# Changing a nanobody against a Verrucomicrobiota nucleotidyltransferase

The target is a nucleotidyltransferase from Verrucomicrobiota, possibly one domain of it.

Target sequence: MKNKHTILQIIRGIEPEIRDFGVANLWMFGSAARDETIIHDVDFLVEFVDRPSFMAFMNLKFFLEEKIGMPVDLFTKQSCPDRFMRRIKSDLLHVA

Starting nanobody: QVQLQESGGGLVQAGGSLRLSCAVSGSSFIPYATDWYRQAPGKQRELVASLTSGGSTEYADSVKGRFTITRDNAKNTVYLQMNSLKPEDTAVYYCHAAYDNDRRPGNFIFYWGQGTQVTVSS

Predicted starting complex, target first:
């Protein structure tokens, strides 16, 4: 089980690889971003430079899971409805 | 509950062919994507082929030109045709489905099959 600080250190260490997936911006949200005592999943919102294929999206998800060692829920900014974005807005932490 | 059942694995000589099947049951909804993964002993799993509900296909470089993913909507079954098999293709092959997550829009719910062994002998 990793905490917010450790997850952020890992992300900083892999930023070039994240960019190689075509990521423009990455945000963390949810229990990990709030640094809750129990974190089951790490939630990320991703914005790609260009629309990714499904395979590219899944490869990024698995890459993040491998490096973090925790389950990752990956959401594309382009696919999220406005009401969902408003709900998570206060939790968003820009991490890459 | 959504269940994925693989079949068609087995032992084949290098240069041979196999067709894997993945039958999807427990839902009338078409998944956003159905995929094939493989994992050899001591290696990380690899996404080798993907087919979206819209008909888009994508392949890992290691299998391009040799593997073909298709769907039979009447049978709710996805196939992986594997031609020109190499010993390096030896792995457990897993069917995987991604469904839209109504509770978390922009996210997926994933289901895995149990896997089917493919062994390619020289």
């Amino acid at each position: 089980m990793k905490n917010k600080h450790t997850i952020l250190q890992i992300i900083r260490g892999i930023e070039p690889e994240i960019r190689d997936f075509g990521v423009a911006n990455l945000w963390m949200f949810g229990s990990a971003a709030r640094d809750e005592t129990i974190i089951h999943d790490v939630d990320f919102l991703v914005e790609f430079v260009d629309r990714p294929s499904f395979m590219a999206f899944m490869n990024l998800k698995f890459f993040l899971e491998e490096k973090i060692g925790m389950p990752v829920d990956l959401f594309t900014k382009q696919s999220c409805p406005d009401r969902f974005m408003r709900r998570i807005k206060s939790d968003l932490l820009h991490v890459a | 509950q959504v269940q994925l059942q693989e079949s068609g694995g087995g032992l084949v000589q290098a240069g041979g062919s196999l067709r894997l099947s993945c039958a999807v049951s427990g839902s009338s909804f078409i998944p956003y994507a159905t995929d094939w993964y493989r994992q050899a002993p001591g290696k990380q799993r690899e996404l080798v082929a993907s087919l979206t509900s819209g008909g888009s296909t994508e392949y890992a470089d290691s299998v391009k030109g040799r593997f073909t993913i298709t769907r039979d909507n009447a049978k709710n079954t996805v196939y992986l045709q594997m031609n020109s098999l190499k010993p390096e293709d030896t792995a457990v092959y897993y069917c995987h489905a991604a469904y839209d997550n109504d509770r978390r829009p922009g996210n997926f719910i994933f289901y895995w099959g149990q896997g089917t062994q493919v062994t390619v002998s020289s």

All structures and shifts in binding described here are computed, and none has been checked by measurement.

## Trial 1: A98G

Binder A98, in CDR3 (numbering runs sequentially along each chain), rests against target F54. If A98G is engineered into this binder, the target is predicted to find it a looser partner. No reliable pose emerges. Glycine removes a methyl group and frees the backbone, either of which could unsettle the fit around F54.

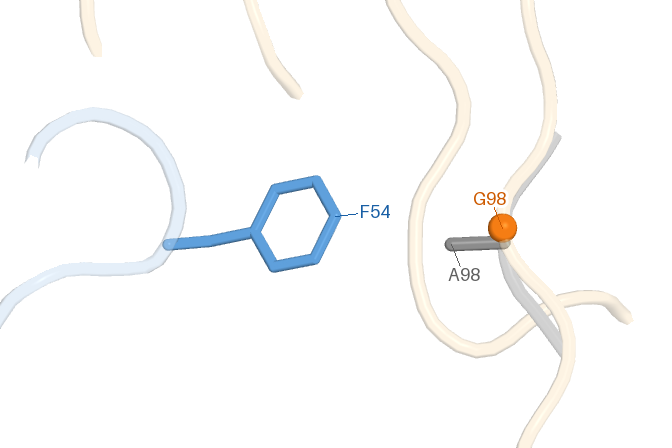
A98G beside target F54, with the old side chain gray, the new one orange and target residues blue. Here and below, any dashes link polar atoms that lie close in one sampled model; the discussion ignores those that don't recur across predictions.

## Trial 2: S50P and Y59N

In CDR2, binder S50 grazes target F54 and M55, and binder Y59 grazes M55. Predicted effect on affinity, S50P with Y59N: strongly detrimental. The variant cannot be placed with confidence. Proline may distort the strand, or the lost aromatic ring may matter, but the two changes cannot be separated.

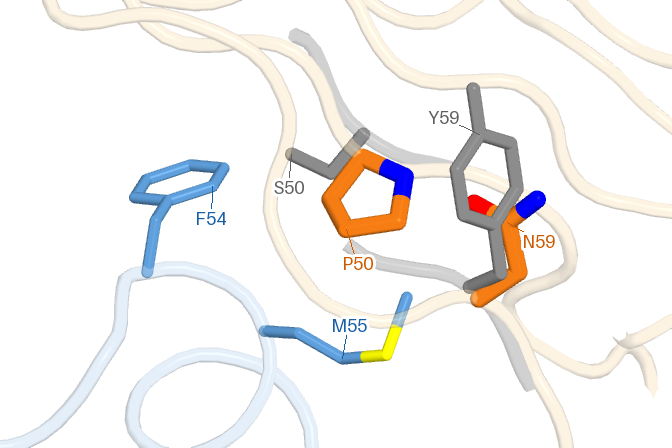
S50P and Y59N laid onto the earlier design's pose, near target F54 and M55.

## Trial 3: R104F

Binder R104, in CDR3, forms salt bridges with target D43 and D73 and leans on F75. Following R104F, this binder is expected to bind the target about as strongly as before. The new ring lies against target F75 and F84, so aromatic packing may offset the lost charge pairs.

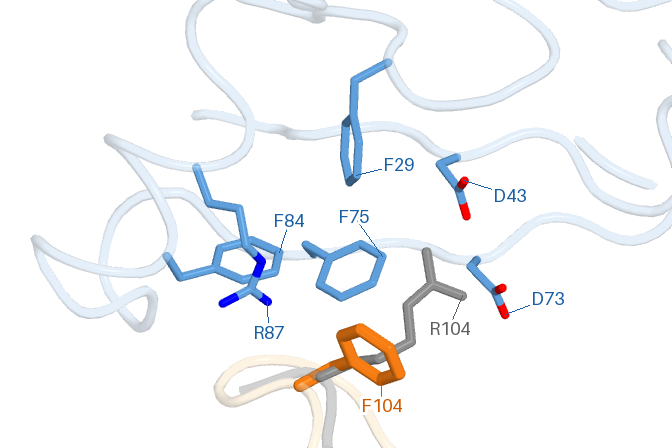
R104F with target D43, D73, F75 and F84.

## Trial 4: S50A

Binder S50 has only glancing contact with target F54 and M55. With S50A engineered in, the target should find the binder an essentially unchanged partner, according to the prediction. Alanine brushes the same residues, while binder D35 loses contact with F54. The serine hydroxyl appears dispensable.

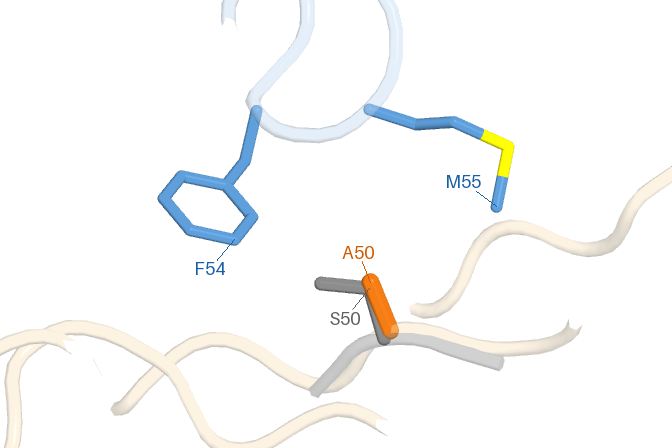
S50A near target F54 and M55.

## Trial 5: F29S

Binder F29, in CDR1, makes no lasting contact with the target. Effect on affinity, F29S: little or none expected. Serine makes no lasting contact either, which probably explains the tolerance. The starting design remains the current lead.

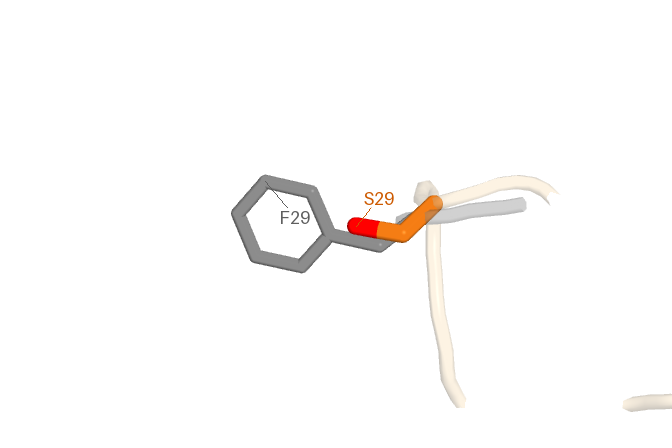
F29S in the binder, with no target residue close enough to draw.

## Trial 6: F29S and F110Y

The same CDR1 change is paired with one at binder F110, in CDR3, which packs against target M58 and K61. Following F29S and F110Y, this binder is predicted to bind more strongly. The variant becomes the current lead, carrying both changes forward.

Y110 keeps both contacts, S29 stays out of the interface, and binder W112 now meets target F62. Since F29S alone made little difference, F110Y is the likelier cause. Tyrosine retains the ring and adds a hydroxyl that may suit the surroundings of a lysine, though no new hydrogen bond appears.

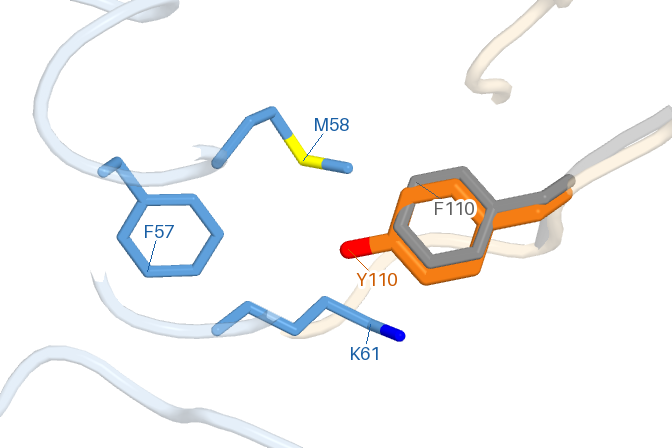
F110Y with target F57, M58 and K61.

## Trial 7: S50M

Binder S50 sits just within reach of target F54 and M55. If S50M is built into the current lead, the target is predicted to find it a looser partner. Methionine does pack against F54, but its long side chain may crowd a space that accepts serine or alanine. A closer contact need not improve the fit.

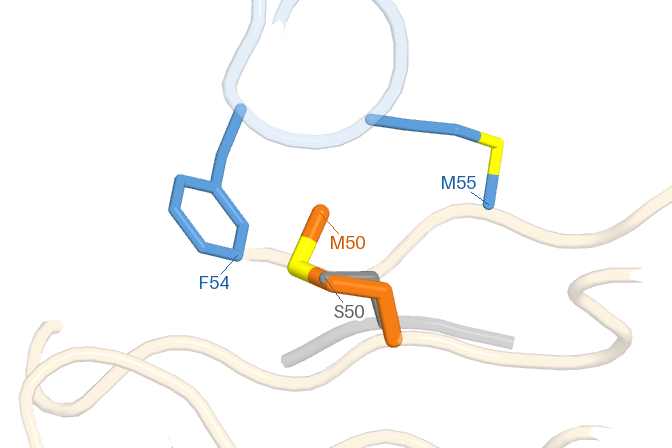
S50M next to target F54 and M55.

## Trial 8: F108L

Binder F108, in CDR3, nestles against target F54 and F57. Computed effect on affinity, F108L: detrimental. Leucine only skims those two rings. It is still hydrophobic, so the loss probably reflects the reach and flat face that phenylalanine offers.

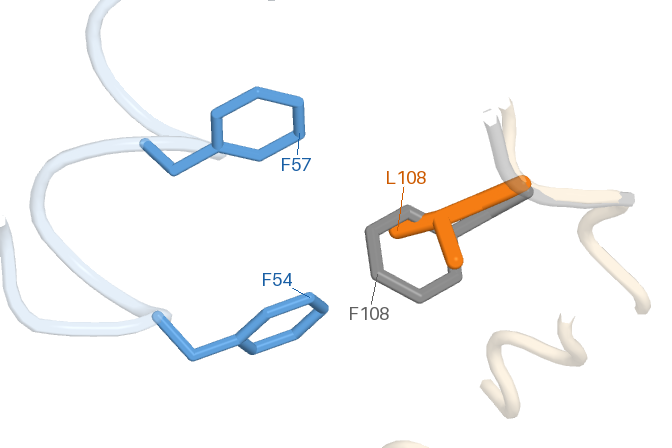
F108L with target F54 and F57.

## Trial 9: S29L and Y110H

Binder S29 has no stable target contact, while Y110 lies against target M58 and K61. Following S29L and Y110H, this binder is predicted to bind far more weakly. No dependable pose is found. The smaller, more polar histidine may cover M58 poorly, although a contribution from S29L cannot be excluded.

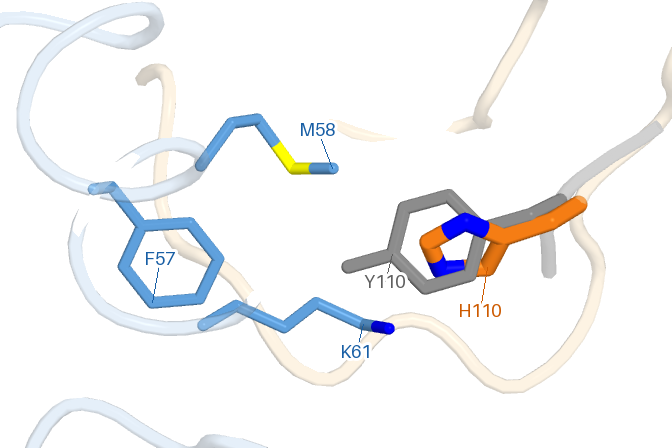
Y110H laid onto the earlier design's pose, with target F57, M58 and K61.

## Trial 10: D35V

Binder D35, in CDR1, holds a carboxylate against the ring of target F54. If D35V is engineered into this binder, the target is expected to find it a tighter partner. The change is carried into the current lead.

Valine also contacts F54, probably without the cost of shielding a charge from water. Elsewhere, binder L47 gains packing with target M58 and N59, and binder R45 regains the salt bridge to target E65 seen in the starting design. Binder W112 loses contact with target F62.

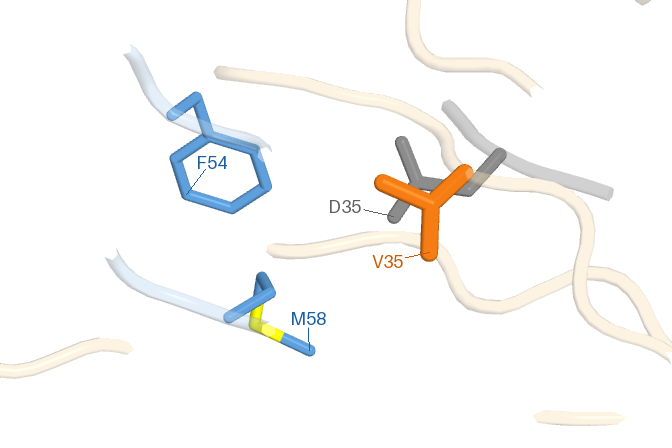
D35V with target F54 and M58.

## Trial 11: P105T

Binder P105, in CDR3, sits against target P81. Effect on affinity, P105T: essentially none expected. Threonine meets target F84 instead. Binder R104 gives up its salt bridges and its contact with target F75, and approaches the like-charged target R83. The contacts do not explain why this costs so little.

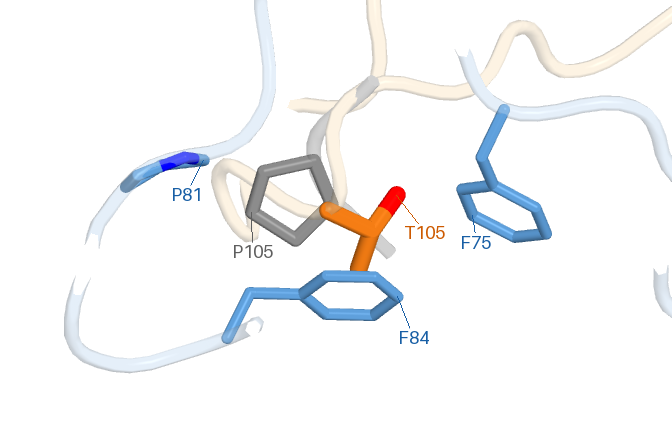
P105T with target F75, P81 and F84.

## Trial 12: R104G and Y110F

Binder R104 pairs with target D43 and D73 and touches F75, while Y110 covers target M58 and K61. Following R104G and Y110F, this binder is modelled as binding more weakly.

G104 scarcely reaches target F75 and F84, but binder R103 takes over both salt bridges and the F75 contact. F110 keeps the tyrosine's partners. Losing the hydroxyl would fit trial 6, though glycine may also loosen the loop, so the cause remains uncertain.

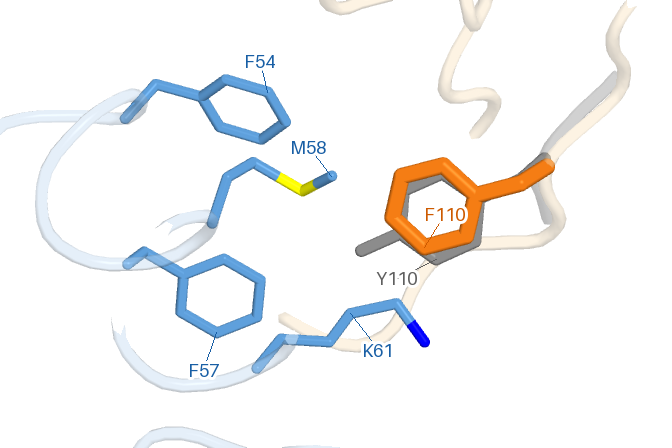
Y110F with target F57, M58 and K61.

## Trial 13: H96I

Binder H96, at the base of CDR3, has no consistent target contact. With H96I engineered in, the target is predicted to find this binder a tighter partner. The variant becomes the current lead. Isoleucine packs against target F62, so the gain likely comes from extending the hydrophobic interface with a position that was idle.

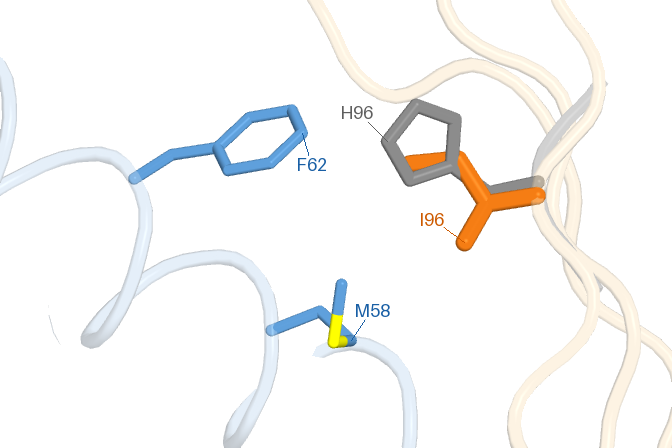
H96I with target M58 and F62.

## Trial 14: Y32F

Binder Y32, in CDR1, leans on target F54. Effect on affinity, Y32F: next to none expected. Phenylalanine preserves the contact, suggesting that the hydroxyl adds little here. The current lead keeps Y32.

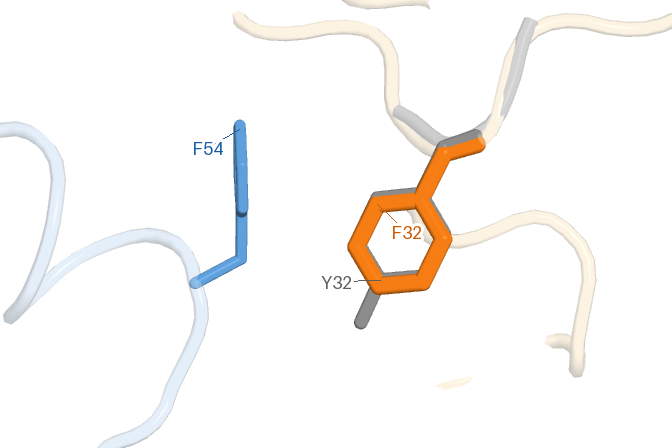
Y32F beside target F54.

## Trial 15: S50V

In the current lead, binder S50 packs against target M55. Following S50V, this binder is predicted to bind about as strongly as before. Valine contacts both F54 and M55 on the target, to no clear advantage. With the alanine and methionine results, this suggests room for a compact side chain but not a long one.

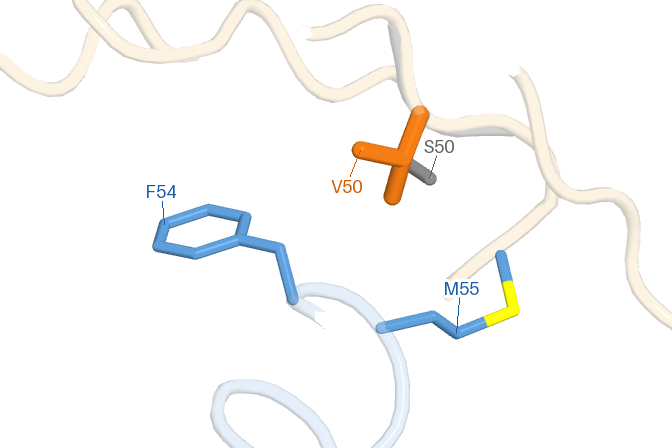
S50V with target F54 and M55.

## Trial 16: Y110R

Binder Y110 rests on target M58 and K61. If Y110R is engineered into this binder, the target is predicted to find it a looser partner. Arginine keeps both contacts but brings a positive charge close to K61, a likely source of repulsion. Binder I96 also loses contact with target F62. A hydrogen bond gained from binder N107 to the backbone of target L74 apparently does not compensate.

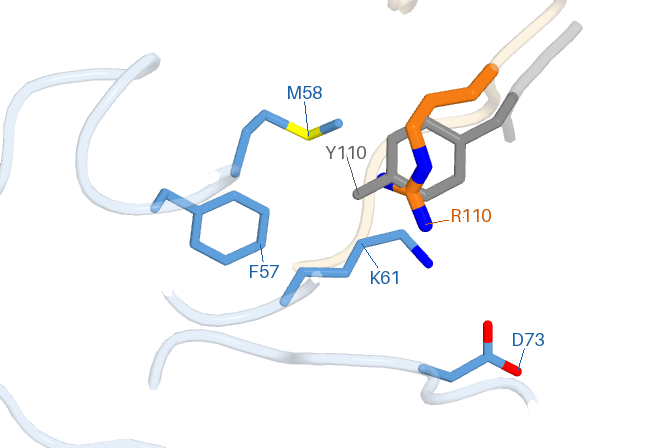
Y110R with target F57, M58, K61 and D73.

## Trial 17: R103Q

Binder R103, in CDR3, only brushes target R87. Effect on affinity, R103Q: little or none expected. Glutamine makes no persistent contact, and the arginine was probably too peripheral for its charge to matter.

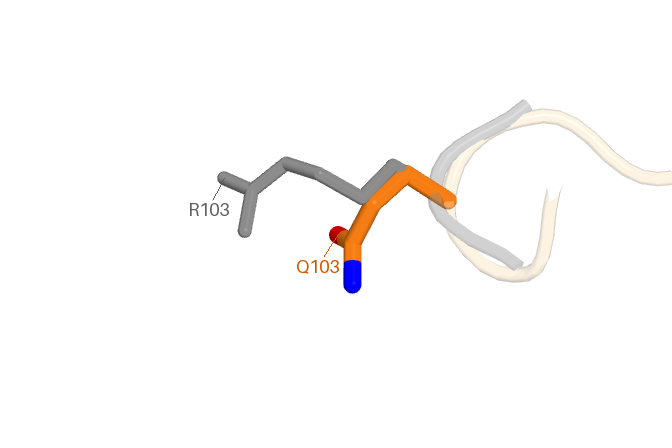
R103Q in the binder, with no target residue near enough to show.

## Trial 18: R104A

Binder R104 bridges to target D43 and D73 while lying against F75. Following R104A, this binder is expected to bind about as strongly as before. Alanine retains only the F75 contact. As with R104F, the salt bridges seem to add little overall, perhaps because water competes well for these charges.

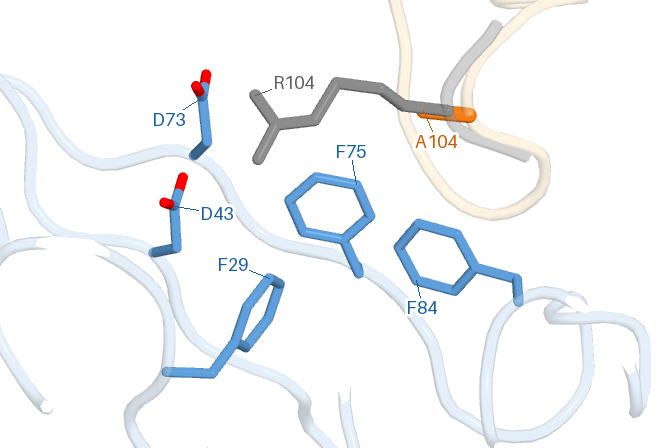
R104A with target D43, D73, F75 and F84.

## Trial 19: S50R and Y110W

Binder S50 contacts target M55, and Y110 contacts target M58 and K61. If S50R and Y110W are engineered in, the target is predicted to find this binder a much looser partner. The complex has no trustworthy pose. Arginine may crowd position 50, as methionine seemed to, and tryptophan may be too bulky at 110, but neither is tested alone.

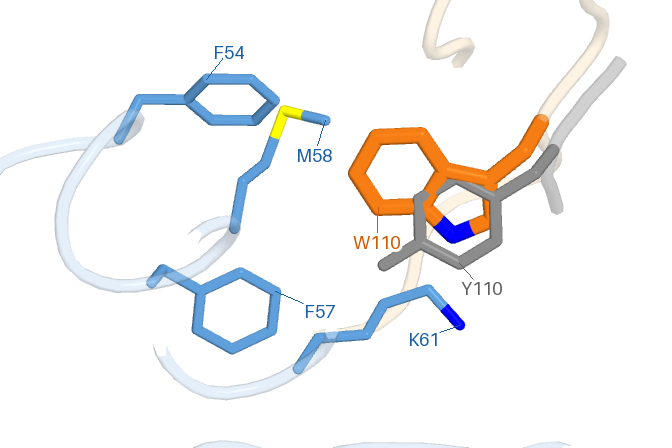
Y110W laid onto the earlier design's pose, with target F54, F57, M58 and K61.

## The final design

The best design overall comes from trial 13 and carries F29S, D35V, H96I and F110Y. It is predicted to bind far more strongly than the starting nanobody, with a confidently modelled interface.

Final sequence: QVQLQESGGGLVQAGGSLRLSCAVSGSSSIPYATVWYRQAPGKQRELVASLTSGGSTEYADSVKGRFTITRDNAKNTVYLQMNSLKPEDTAVYYCIAAYDNDRRPGNFIYYWGQGTQVTVSS

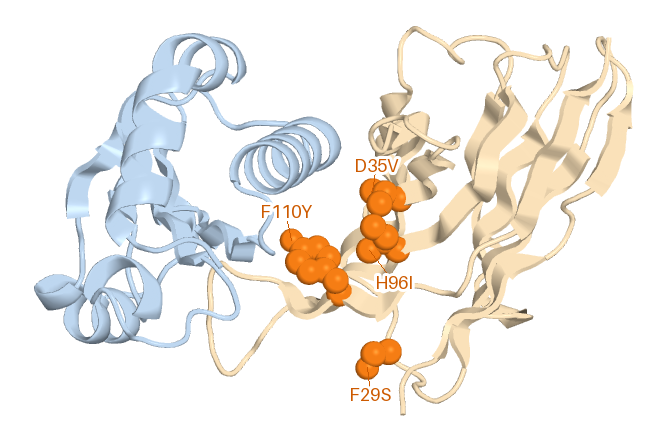
The final complex, with the target pale blue, the binder pale orange and the side chains that differ from the start as orange spheres.

## What this target wants

The predictions favor hydrophobic cover for the target's helical patch of F54, M55, F57, M58 and F62. Around F54, that means valine rather than aspartate at binder position 35, alanine rather than glycine at 98, phenylalanine rather than leucine at 108, and either tyrosine or phenylalanine at 32. Isoleucine is favored at 96, against target F62, and tyrosine at 110, against target M58 and K61. Binder framework residues Y37, R45 and L47 also line this patch, though they were never varied.

Position 50 does best with something compact: serine, alanine or valine. Binder positions 29, 103, 104 and 105 tolerate the single changes tried, even those that remove the salt bridges to target D43 and D73. The predictions argue against long side chains at 50, a positive charge beside target K61, and trimming the side chains at 98 and 108 that pack against target F54.